# An antibody Fv against the Blastocystis cyclin-dependent kinases regulatory subunit

Target sequence: MEDIVERYGERFTDEDYEYRQVTIRKEYAKRIPRGKLLSEPEWRELGIHMSHGWEHYCEYRPQSNVLLFRRPIGTDGRTGHVDPELAAQMKKKFRMEYGLE

Starting heavy (HC) and light (LC) chains, each numbered sequentially: VH: QVQLVQSGAEVKKPGASVKVSCKASGYKLGLYVTSWVRQAPGQGIEWMGWIFAMLNHTNYAQKVQGRVTMTTDRSTSTAYMDLRSLRSDDTAVYYCAREPEGFFLPDMLIYSMDVWGQGTTVTVSS VL: DVVMTQSPLSLPVTLGQPASISCRSSQSLDNSGDGDLLNWFQQRPGQSPRRLIYKTSKRDSGVPDRFSGSGSGTDFTLKISRVEAEDVGFYYCMQVLGFKYTFGGGTKVEIK

Computed backbone of the complex, before any changes:
């Protein structure tokens, strides 16, 4: 199996989402269609391996080999579904930390 | 209370370096692009570059390419602009500014620089 | 690189009279028919720049309706219908093609 991923970025969050980036090796960048966001089956078929619930939400136009991902706060990585209690807990924690109450 | 607070005024000699800090509060620096501009006395505004902290990816204006380094420290929520080999024509007020969320989408480019720092005066004289 | 040319460089205006500032780009700022990528900024004496107009003609939040923008392609105009004392300062146009910015040289508005 080809190892097309150069780097999986560290995860971080805001009030609503968890984010990360995935950088693929430049020789494979042409496999990413321009103007199109990949569905979960599509980016898994490309060779990106992550837990469930991640959405390719933004094309990073300055660097074609970078994919930007997010998923809702509280997403269970085993199932891809939002746990409402965890989501509320994480949102309250961030609002307190960043003075958004 | 989104705001950017910059470091204080600097006086430098030609050939020295300056590092201006820009502390962000009320938002996560890592999710946003931070731009740097400068304004020489009695002159217009000149864009210097930006940094996208999520990717540690920079884009510099050609005029300062090779002399500028932009960085971030997410643990202190602070962006930095380091300008080397200073000349008298680098005397200016330096500003940091936040780009809006979604900056890379075509329609969001037009909302550019929605939050500005107060400015940092850098004077380069012998 | 895109070059932005502003005129006039200095604009003394009688209080209550209109003011008009021109900005010309070296290439079209058309965003595929979705509005031109041209912004206007105001800088009052001793202050940081403030965004006034985005997408050629749209006023930013809290901007008085005496400010209006127009134009397309390479030619753009900022108008102040009746200049007030608080409008003194510098005005800049700015373009954003290719994730690189270019400001115009600025126009100083002052009350004569």
């Amino acid at each position: 199996m080809e190892d097309i991923v150069e780097r999986y970025g560290e995860r971080f969050t805001d009030e609503d989402y968890e984010y990360r980036q995935v950088t693929i090796r430049k020789e494979y960048a042409k496999r990413i269609p321009r103007g199109k966001l990949l569905s979960e089956p599509e980016w898994r078929e490309l060779g990106i391996h992550m837990s469930h619930g991640w959405e390719h939400y933004c094309e990073y136009r300055p660097q074609s080999n970078v994919l930007l991902f997010r998923r809702p706060i509280g997403t269970d990585g085993r199932t891809g579904h939002v746990d409402p209690e965890l989501a509320a807990q994480m949102k309250k924690k961030f609002r307190m930390e960043y003075g958004l109450e | 209370q989104v705001q950017l607070v910059q470091s204080g005024a600097e006086v430098k000699k030609p050939g020295a370096s300056v590092k201006v800090s820009c502390k962000a509060s009320g938002y996560k620096l890592g999710l946003y692009v931070t731009s740097w501009v400068r304004q020489a006395p009695g002159q217009g505004i000149e864009w210097m570059g930006w940094i996208f902290a999520m990717l540690n990816h920079t884009n510099y204006a050609q005029k300062v390419q090779g002399r500028v380094t932009m960085t971030t420290d997410r643990s202190t929520s602070t962006a930095y602009m380091d300008l080397r080999s200073l000349r008298s024509d680098d005397t200016a007020v330096y500003y940091c500014a936040r780009e809006p969320e979604g900056f890379f989408l075509p329609d969001m480019l037009i909302y550019s620089m929605d939050v500005w720092g107060q400015g940092t005066t850098v004077t380069v004289s012998s | 690189d895109v070059v932005m040319t502003q005129s006039p460089l200095s604009l003394p205006v009688t209080l209550g009279q209109p003011a008009s500032i021109s900005c010309r780009s070296s290439q079209s700022l058309d965003n595929s028919g979705d509005g031109d990528l041209l912004n206007w900024f105001q800088q009052r004496p001793g202050q940081s720049p403030r965004r006034l107009i985005y997408k050629t003609s749209k006023r930013d939040s809290g901007v008085p309706d005496r400010f209006s923008g127009s134009g397309s392609g390479t030619d753009f105009t900022l108008k102040i219908s009746r200049v007030e004392a608080e409008d003194v300062g510098f005005y800049y146009c700015m373009q954003v093609l290719g994730f690189k910015y270019t400001f115009g040289g600025g126009t100083k508005v002052e009350i004569k």

All structures and changes in binding were predicted, not measured.

## The heavy-chain loops around target Y60 and F12

We began with HC L55E/F104A, which the prediction classed as strongly affinity-reducing. HC L55 had rested against target Q21, Y60 and V66, while HC F104 had covered target Y60 and P62, with a backbone hydrogen bond to R61. The variant could not be placed reliably, but stripping nonpolar cover from target Y60 was a plausible cause.

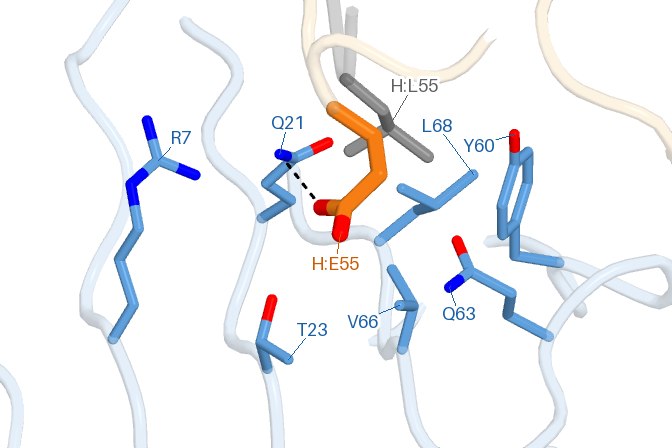
HC L55E is shown near target Q21, Y60 and V66, with the old side chain gray, the new one orange and target residues blue. Throughout, dashed lines are the polar contacts of just the one model drawn; a bond that most other predictions lack is treated as absent in the text.

For HC K28E/G30I, in round two, the predicted change in binding was a large decrease. HC K28 had lain against target Y98, and HC G30 had grazed target F12. With no dependable structure, we could not separate the charge reversal from the added branched bulk.

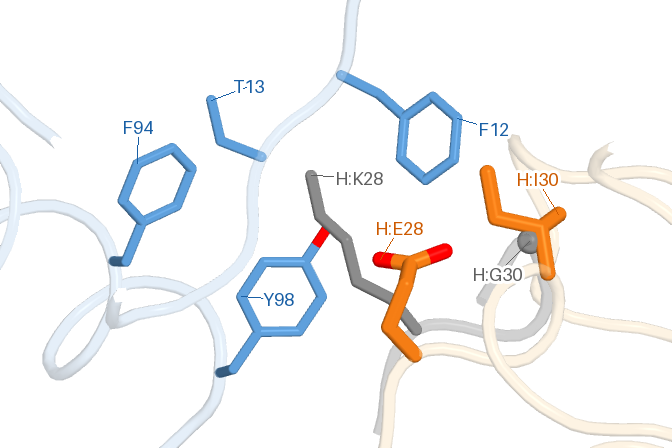
HC K28E/G30I is overlaid on the earlier pose, near target F12 and Y98.

After HC G26S/L55I, predicted affinity was lower. HC G26 had only brushed target L100. Isoleucine branches closer to the backbone than leucine and may have fitted less well beside target Y60, though the binding mode was uncertain.

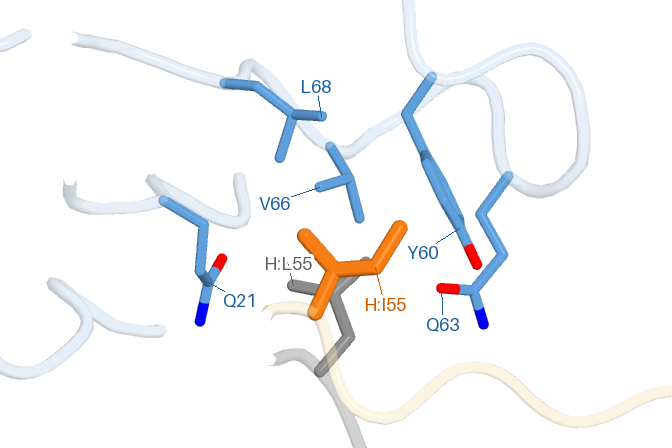
HC L55I is overlaid on the earlier pose, near target Q21, Y60 and V66.

Round four, HC H57M/P106Y, was classed as sharply reducing predicted affinity. HC H57 had hydrogen-bonded to target Y60 and touched Q63, while HC P106 had leaned on target R61. No trustworthy pose emerged, but methionine would be a poor replacement for that polar contact.

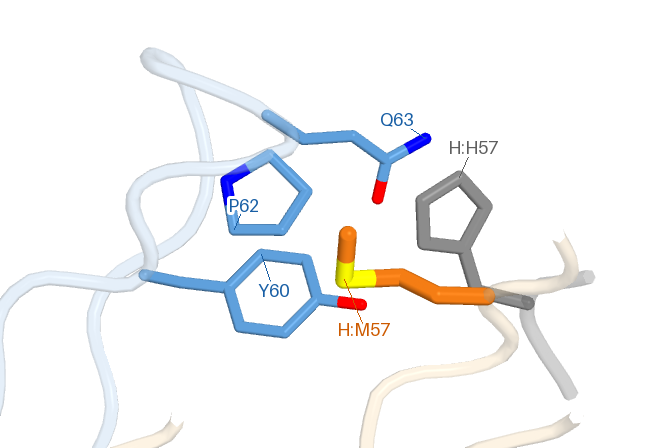
HC H57M is overlaid on the earlier pose, near target Y60 and Q63.

For HC L31M/L55I, the computed change in binding was a steep drop. HC L31 had nestled against target F12, D14 and Y19. A more flexible methionine may have compounded the change at HC 55, although the new contacts were unresolved.

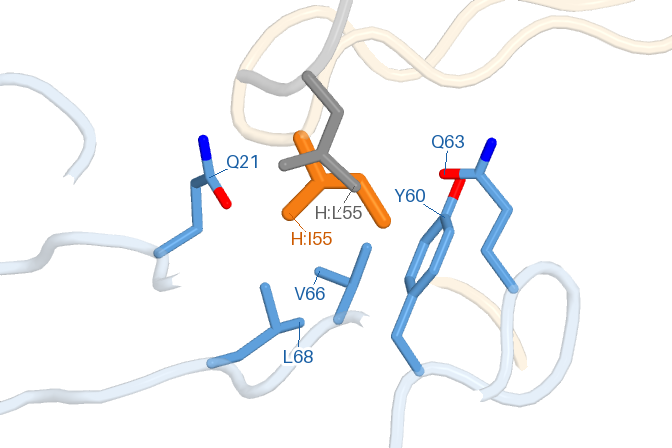
HC L55I is superimposed on the earlier pose beside target Y60, V66 and L68.

After HC W50F/L55F, expected affinity was lower. HC W50 had only skimmed target Y60 and P62. A ring at HC 55 might have crowded the space leucine occupied, but there was no reliable complex to check.

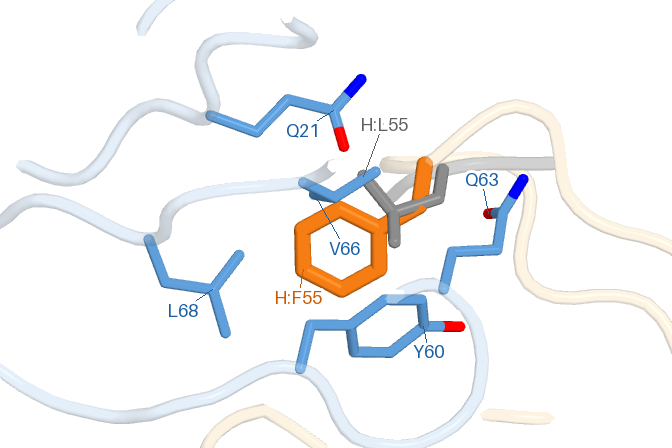
HC L55F is shown with target Q21, Y60 and V66.

Round seven, HC L55V/F104G, was predicted to be strongly affinity-reducing. Both substitutions trimmed side chains that had covered target Y60, which suggested lost packing, though the variant's placement was unclear. The starting design remained our incumbent, the best so far.

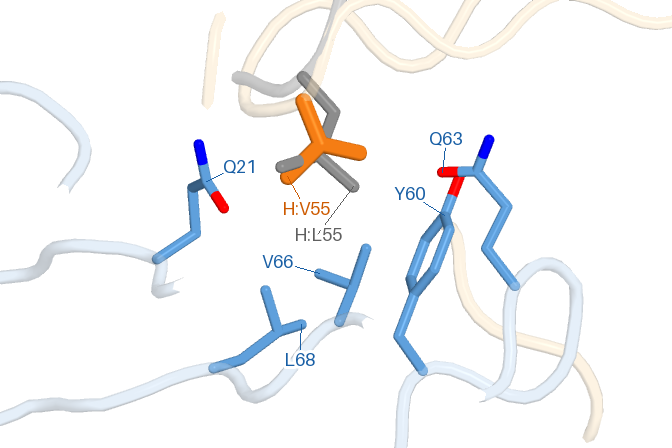
HC L55V is overlaid on the earlier pose, near target Q21, Y60 and V66.

## CDR-L1, CDR-H2 and the target's E59–Q63 loop

For HC G30Q with LC G33Y, in round eight, the predicted change in binding was an increase. HC Q30 packed against target F12, which glycine had hardly reached. LC 33, previously without a steady partner, now met target R34, G35 and R61 and hydrogen-bonded to E59. Next door, LC D34 gained a salt bridge to target R61. Either new side chain could have helped by filling unused space, and the pair became the incumbent.

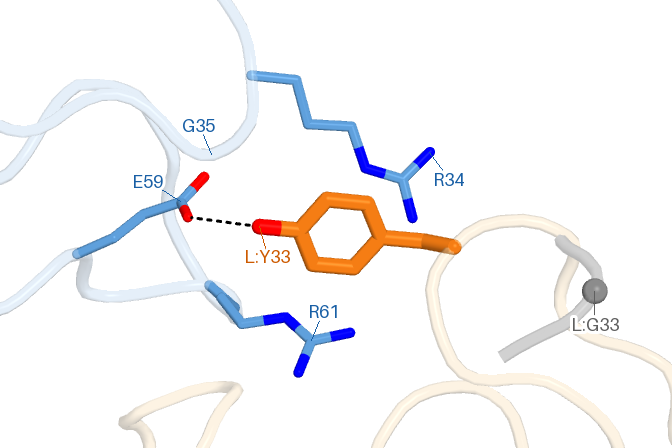
LC G33Y is shown with target R34, G35, E59 and R61, the old binder overlaid on the new pose.

After HC H57W, predicted affinity was far lower. This substitution came alone, so we could assign the loss to it. The pose was unresolved, but tryptophan was probably too bulky to reproduce histidine's fit against target Y60 and Q63.

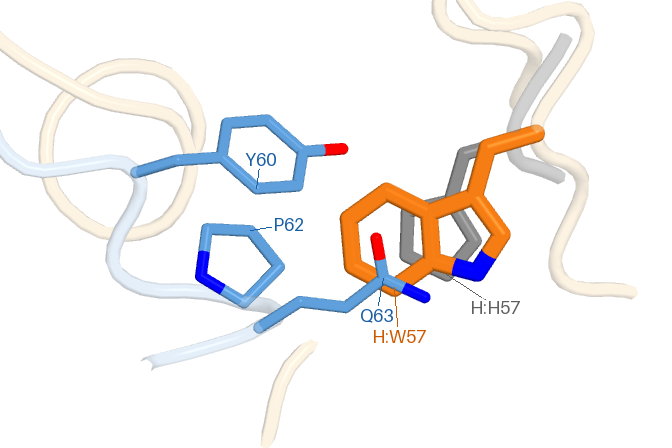
HC H57W is overlaid on the earlier pose, near target Y60 and Q63.

Round ten, HC F52M/H57N, was classed as affinity-reducing in the prediction. HC N57 hydrogen-bonded to target Y60 and Q63, but HC M52 scarcely reached target Y60, where phenylalanine had packed. The binder shifted. Although HC M108 gained contact with target Y60, HC Q30, HC L31 and LC Y33 lost target F12, Y19 and R34, respectively. The polar gain apparently did not repay the lost packing.

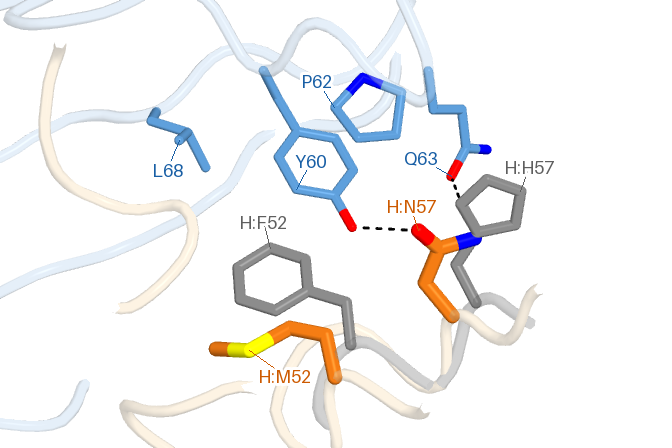
HC F52M/H57N is shown with target Y60, P62 and Q63.

For HC L31M/L55P, the modelled change in binding was a large decrease. Both leucines had packed against the target, and proline could also have distorted CDR-H2. No convincing pose was available to test that idea.

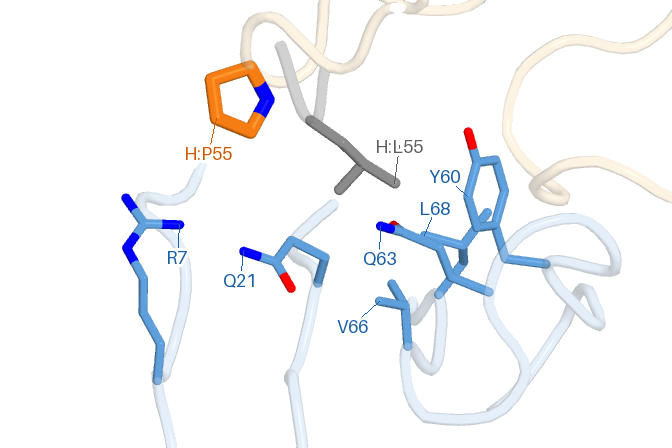
HC L55P is overlaid on the earlier pose, near target Q21, Y60 and V66.

## CDR-H3 and its neighbouring loops

After HC Y111G with LC D34Y, in round twelve, predicted affinity was higher. HC 111 lost its faint touch on target R61, and LC 34 traded its salt bridge with that arginine for a glancing contact. Those losses hardly explained the gain. However, HC M108 now packed against target R61, so perhaps CDR-H3 had found room to settle. Both substitutions were carried forward.

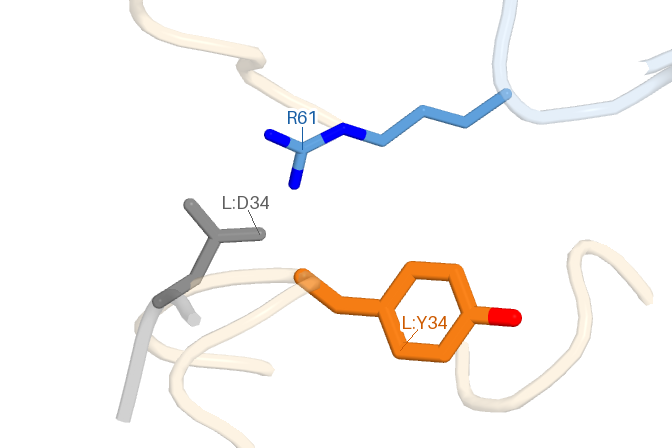
LC D34Y is shown with target R61, the old binder overlaid on the new pose.

The next pair, HC P106S with LC F99H, was predicted to be affinity-reducing. LC H99 kept phenylalanine's contacts with target R61 and P62, while HC 106 lost what was by then a light touch on target Y57 and C58. HC L105 gained target C58, but HC F103 lost target P62 and HC M108 lost target R61. Removing proline may have loosened the loop.

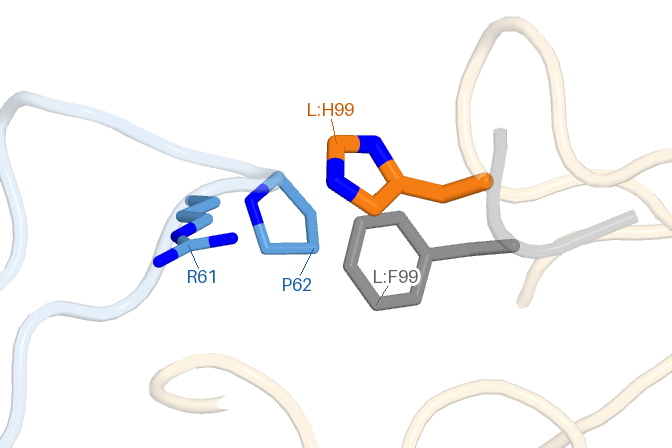
LC F99H is shown with target R61 and P62.

For HC Q30L/F104W, the computed change in binding was a decrease. Leucine, like glutamine, lay against target F12. In the incumbent, HC F104 sat on target Y19, with a backbone hydrogen bond to Y57, whereas tryptophan went to target C58, Y60 and L68. That relocation may have been a poor trade, even with LC Y33 regaining target G35.

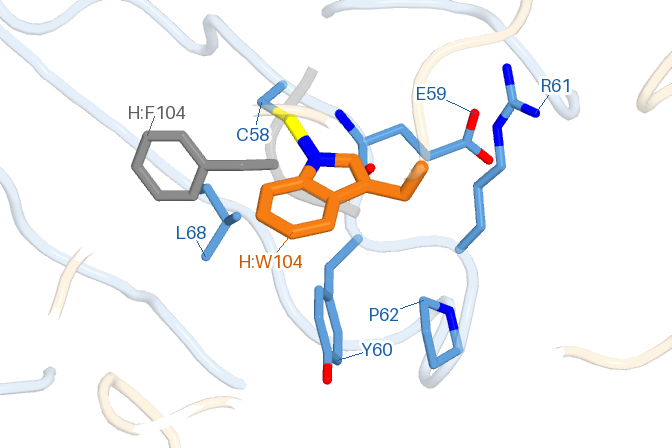
HC F104W is shown with target C58, Y60 and L68, the old binder overlaid on the new pose.

After HC H57D/L105G, expected affinity was lower. Aspartate kept the hydrogen bond to target Y60 and bonded to Q63 too, but gave up packing against P62 and Q63. HC 105 still just grazed target C58. New contacts formed with target T13, Y19 and Y60, yet HC F103 and M108 again lost target P62 and R61, hinting at a less favorable CDR-H3 arrangement.

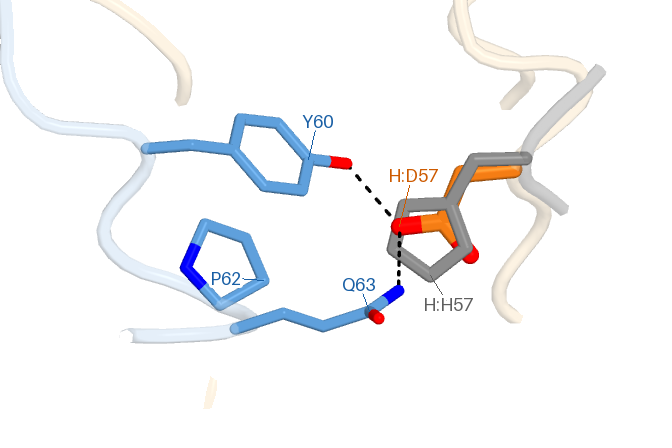
HC H57D is shown with target Y60, P62 and Q63.

Round sixteen, HC F104R, was classed as enhancing predicted affinity. Arginine gave up phenylalanine's contacts and formed a salt bridge with target D14. As the pose shifted, HC F103 took over target Y19 and the backbone hydrogen bond to Y57, and also reached L68. HC Q30 lost target F12, and HC W50 and F103 lost target P62. The likely benefit was that a charge pair was added while a neighbour inherited the aromatic role. This variant became the incumbent.

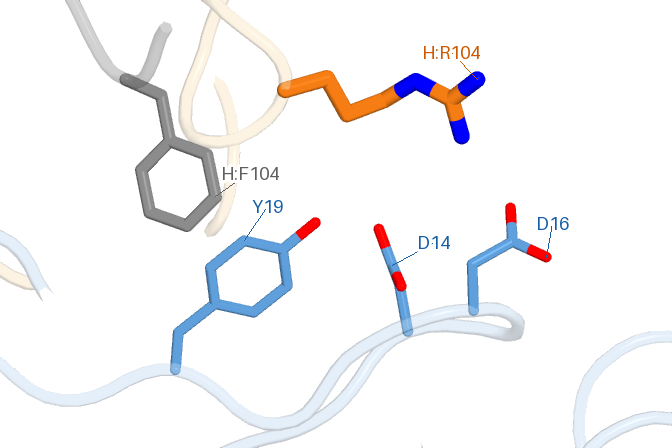
HC F104R is shown with target D14, D16 and Y19, the old binder overlaid on the new pose.

For HC H57D/E101V, there was essentially no predicted change in binding. Aspartate again hydrogen-bonded to target Y60 and Q63, and valine reached target Y57 and C58, whereas glutamate had lacked a steady partner. Packing was also gained at target F12, T13 and P62, but HC F103 lost its hold on target Y19, Y57 and L68. The effects seemed to cancel, and the incumbent stayed.

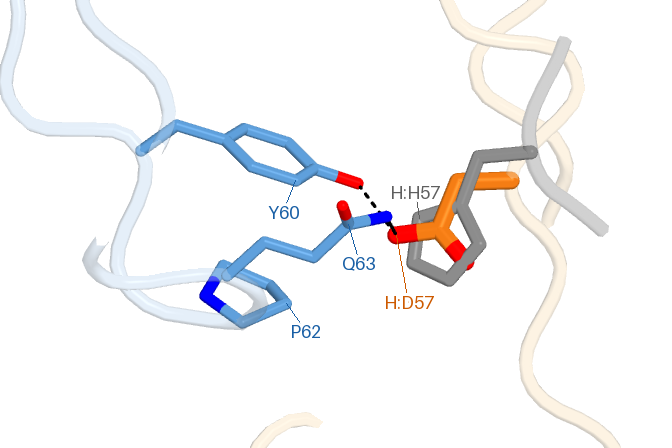
HC H57D is drawn beside target Y60, P62 and Q63.

After HC H57D/F103G, predicted affinity was about the same. Glycine surrendered the ring's packing against target F12, Y19 and L68, along with the backbone bond to Y57. Aspartate's bond to target Q63 may have compensated, together with renewed contacts of HC Q30, W50 and L55 with target F12, P62 and V66, respectively. Neither substitution was kept.

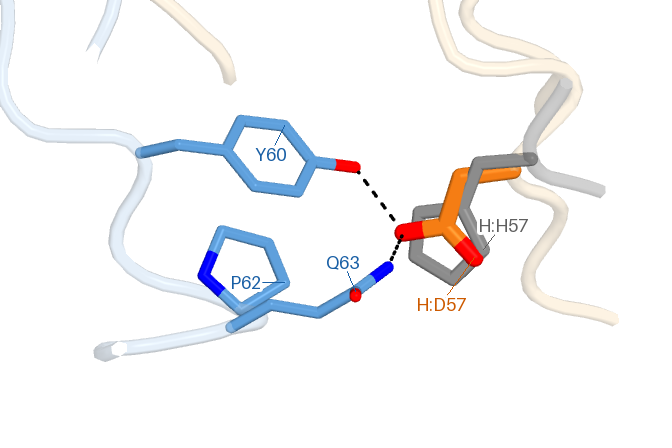
HC H57D appears with target Y60, P62 and Q63.

## The whole interface

The best design was therefore the one from round sixteen, carrying HC G30Q/F104R/Y111G and LC G33Y/D34Y. It was predicted to bind far better than the start, with a confidently modelled interface.

Final sequences: VH: QVQLVQSGAEVKKPGASVKVSCKASGYKLQLYVTSWVRQAPGQGIEWMGWIFAMLNHTNYAQKVQGRVTMTTDRSTSTAYMDLRSLRSDDTAVYYCAREPEGFRLPDMLIGSMDVWGQGTTVTVSS VL: DVVMTQSPLSLPVTLGQPASISCRSSQSLDNSYYGDLLNWFQQRPGQSPRRLIYKTSKRDSGVPDRFSGSGSGTDFTLKISRVEAEDVGFYYCMQVLGFKYTFGGGTKVEIK

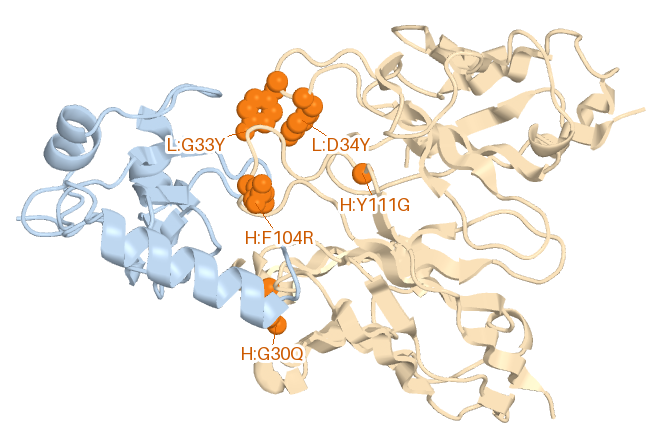
The final complex is shown with the target pale blue, the binder pale orange and side chains that differ from the start as orange spheres.

So what did this target want? Around target Y60, the predictions favored nonpolar cover from HC F52, L55, M108 and L109, with a compact hydrogen-bonding residue at HC 57. Histidine served there, and aspartate appeared tolerable in some combinations. Around target F12, they favored hydrophobic packing from HC L31, M54 and F103, although that ring was dispensable in one pairing.

Toward the edges, they favored arginines at HC 104 and framework position HC 74, facing target D14 and E10, and the long side chain of HC K28 along target F94 and Y98. Aromatic LC Y33, Y34 and F99 gathered around target R61, with LC Y33 also hydrogen-bonding to target E59. Of the retained substitutions, only HC F104R was tested alone.

The predictions disfavored tryptophan at HC 57, the pairs that shrank HC 104 to alanine or glycine, and every variant that replaced HC L55. That leucine was never changed by itself, but keeping it, and adding contacts around the rim, was the course the predictions best supported.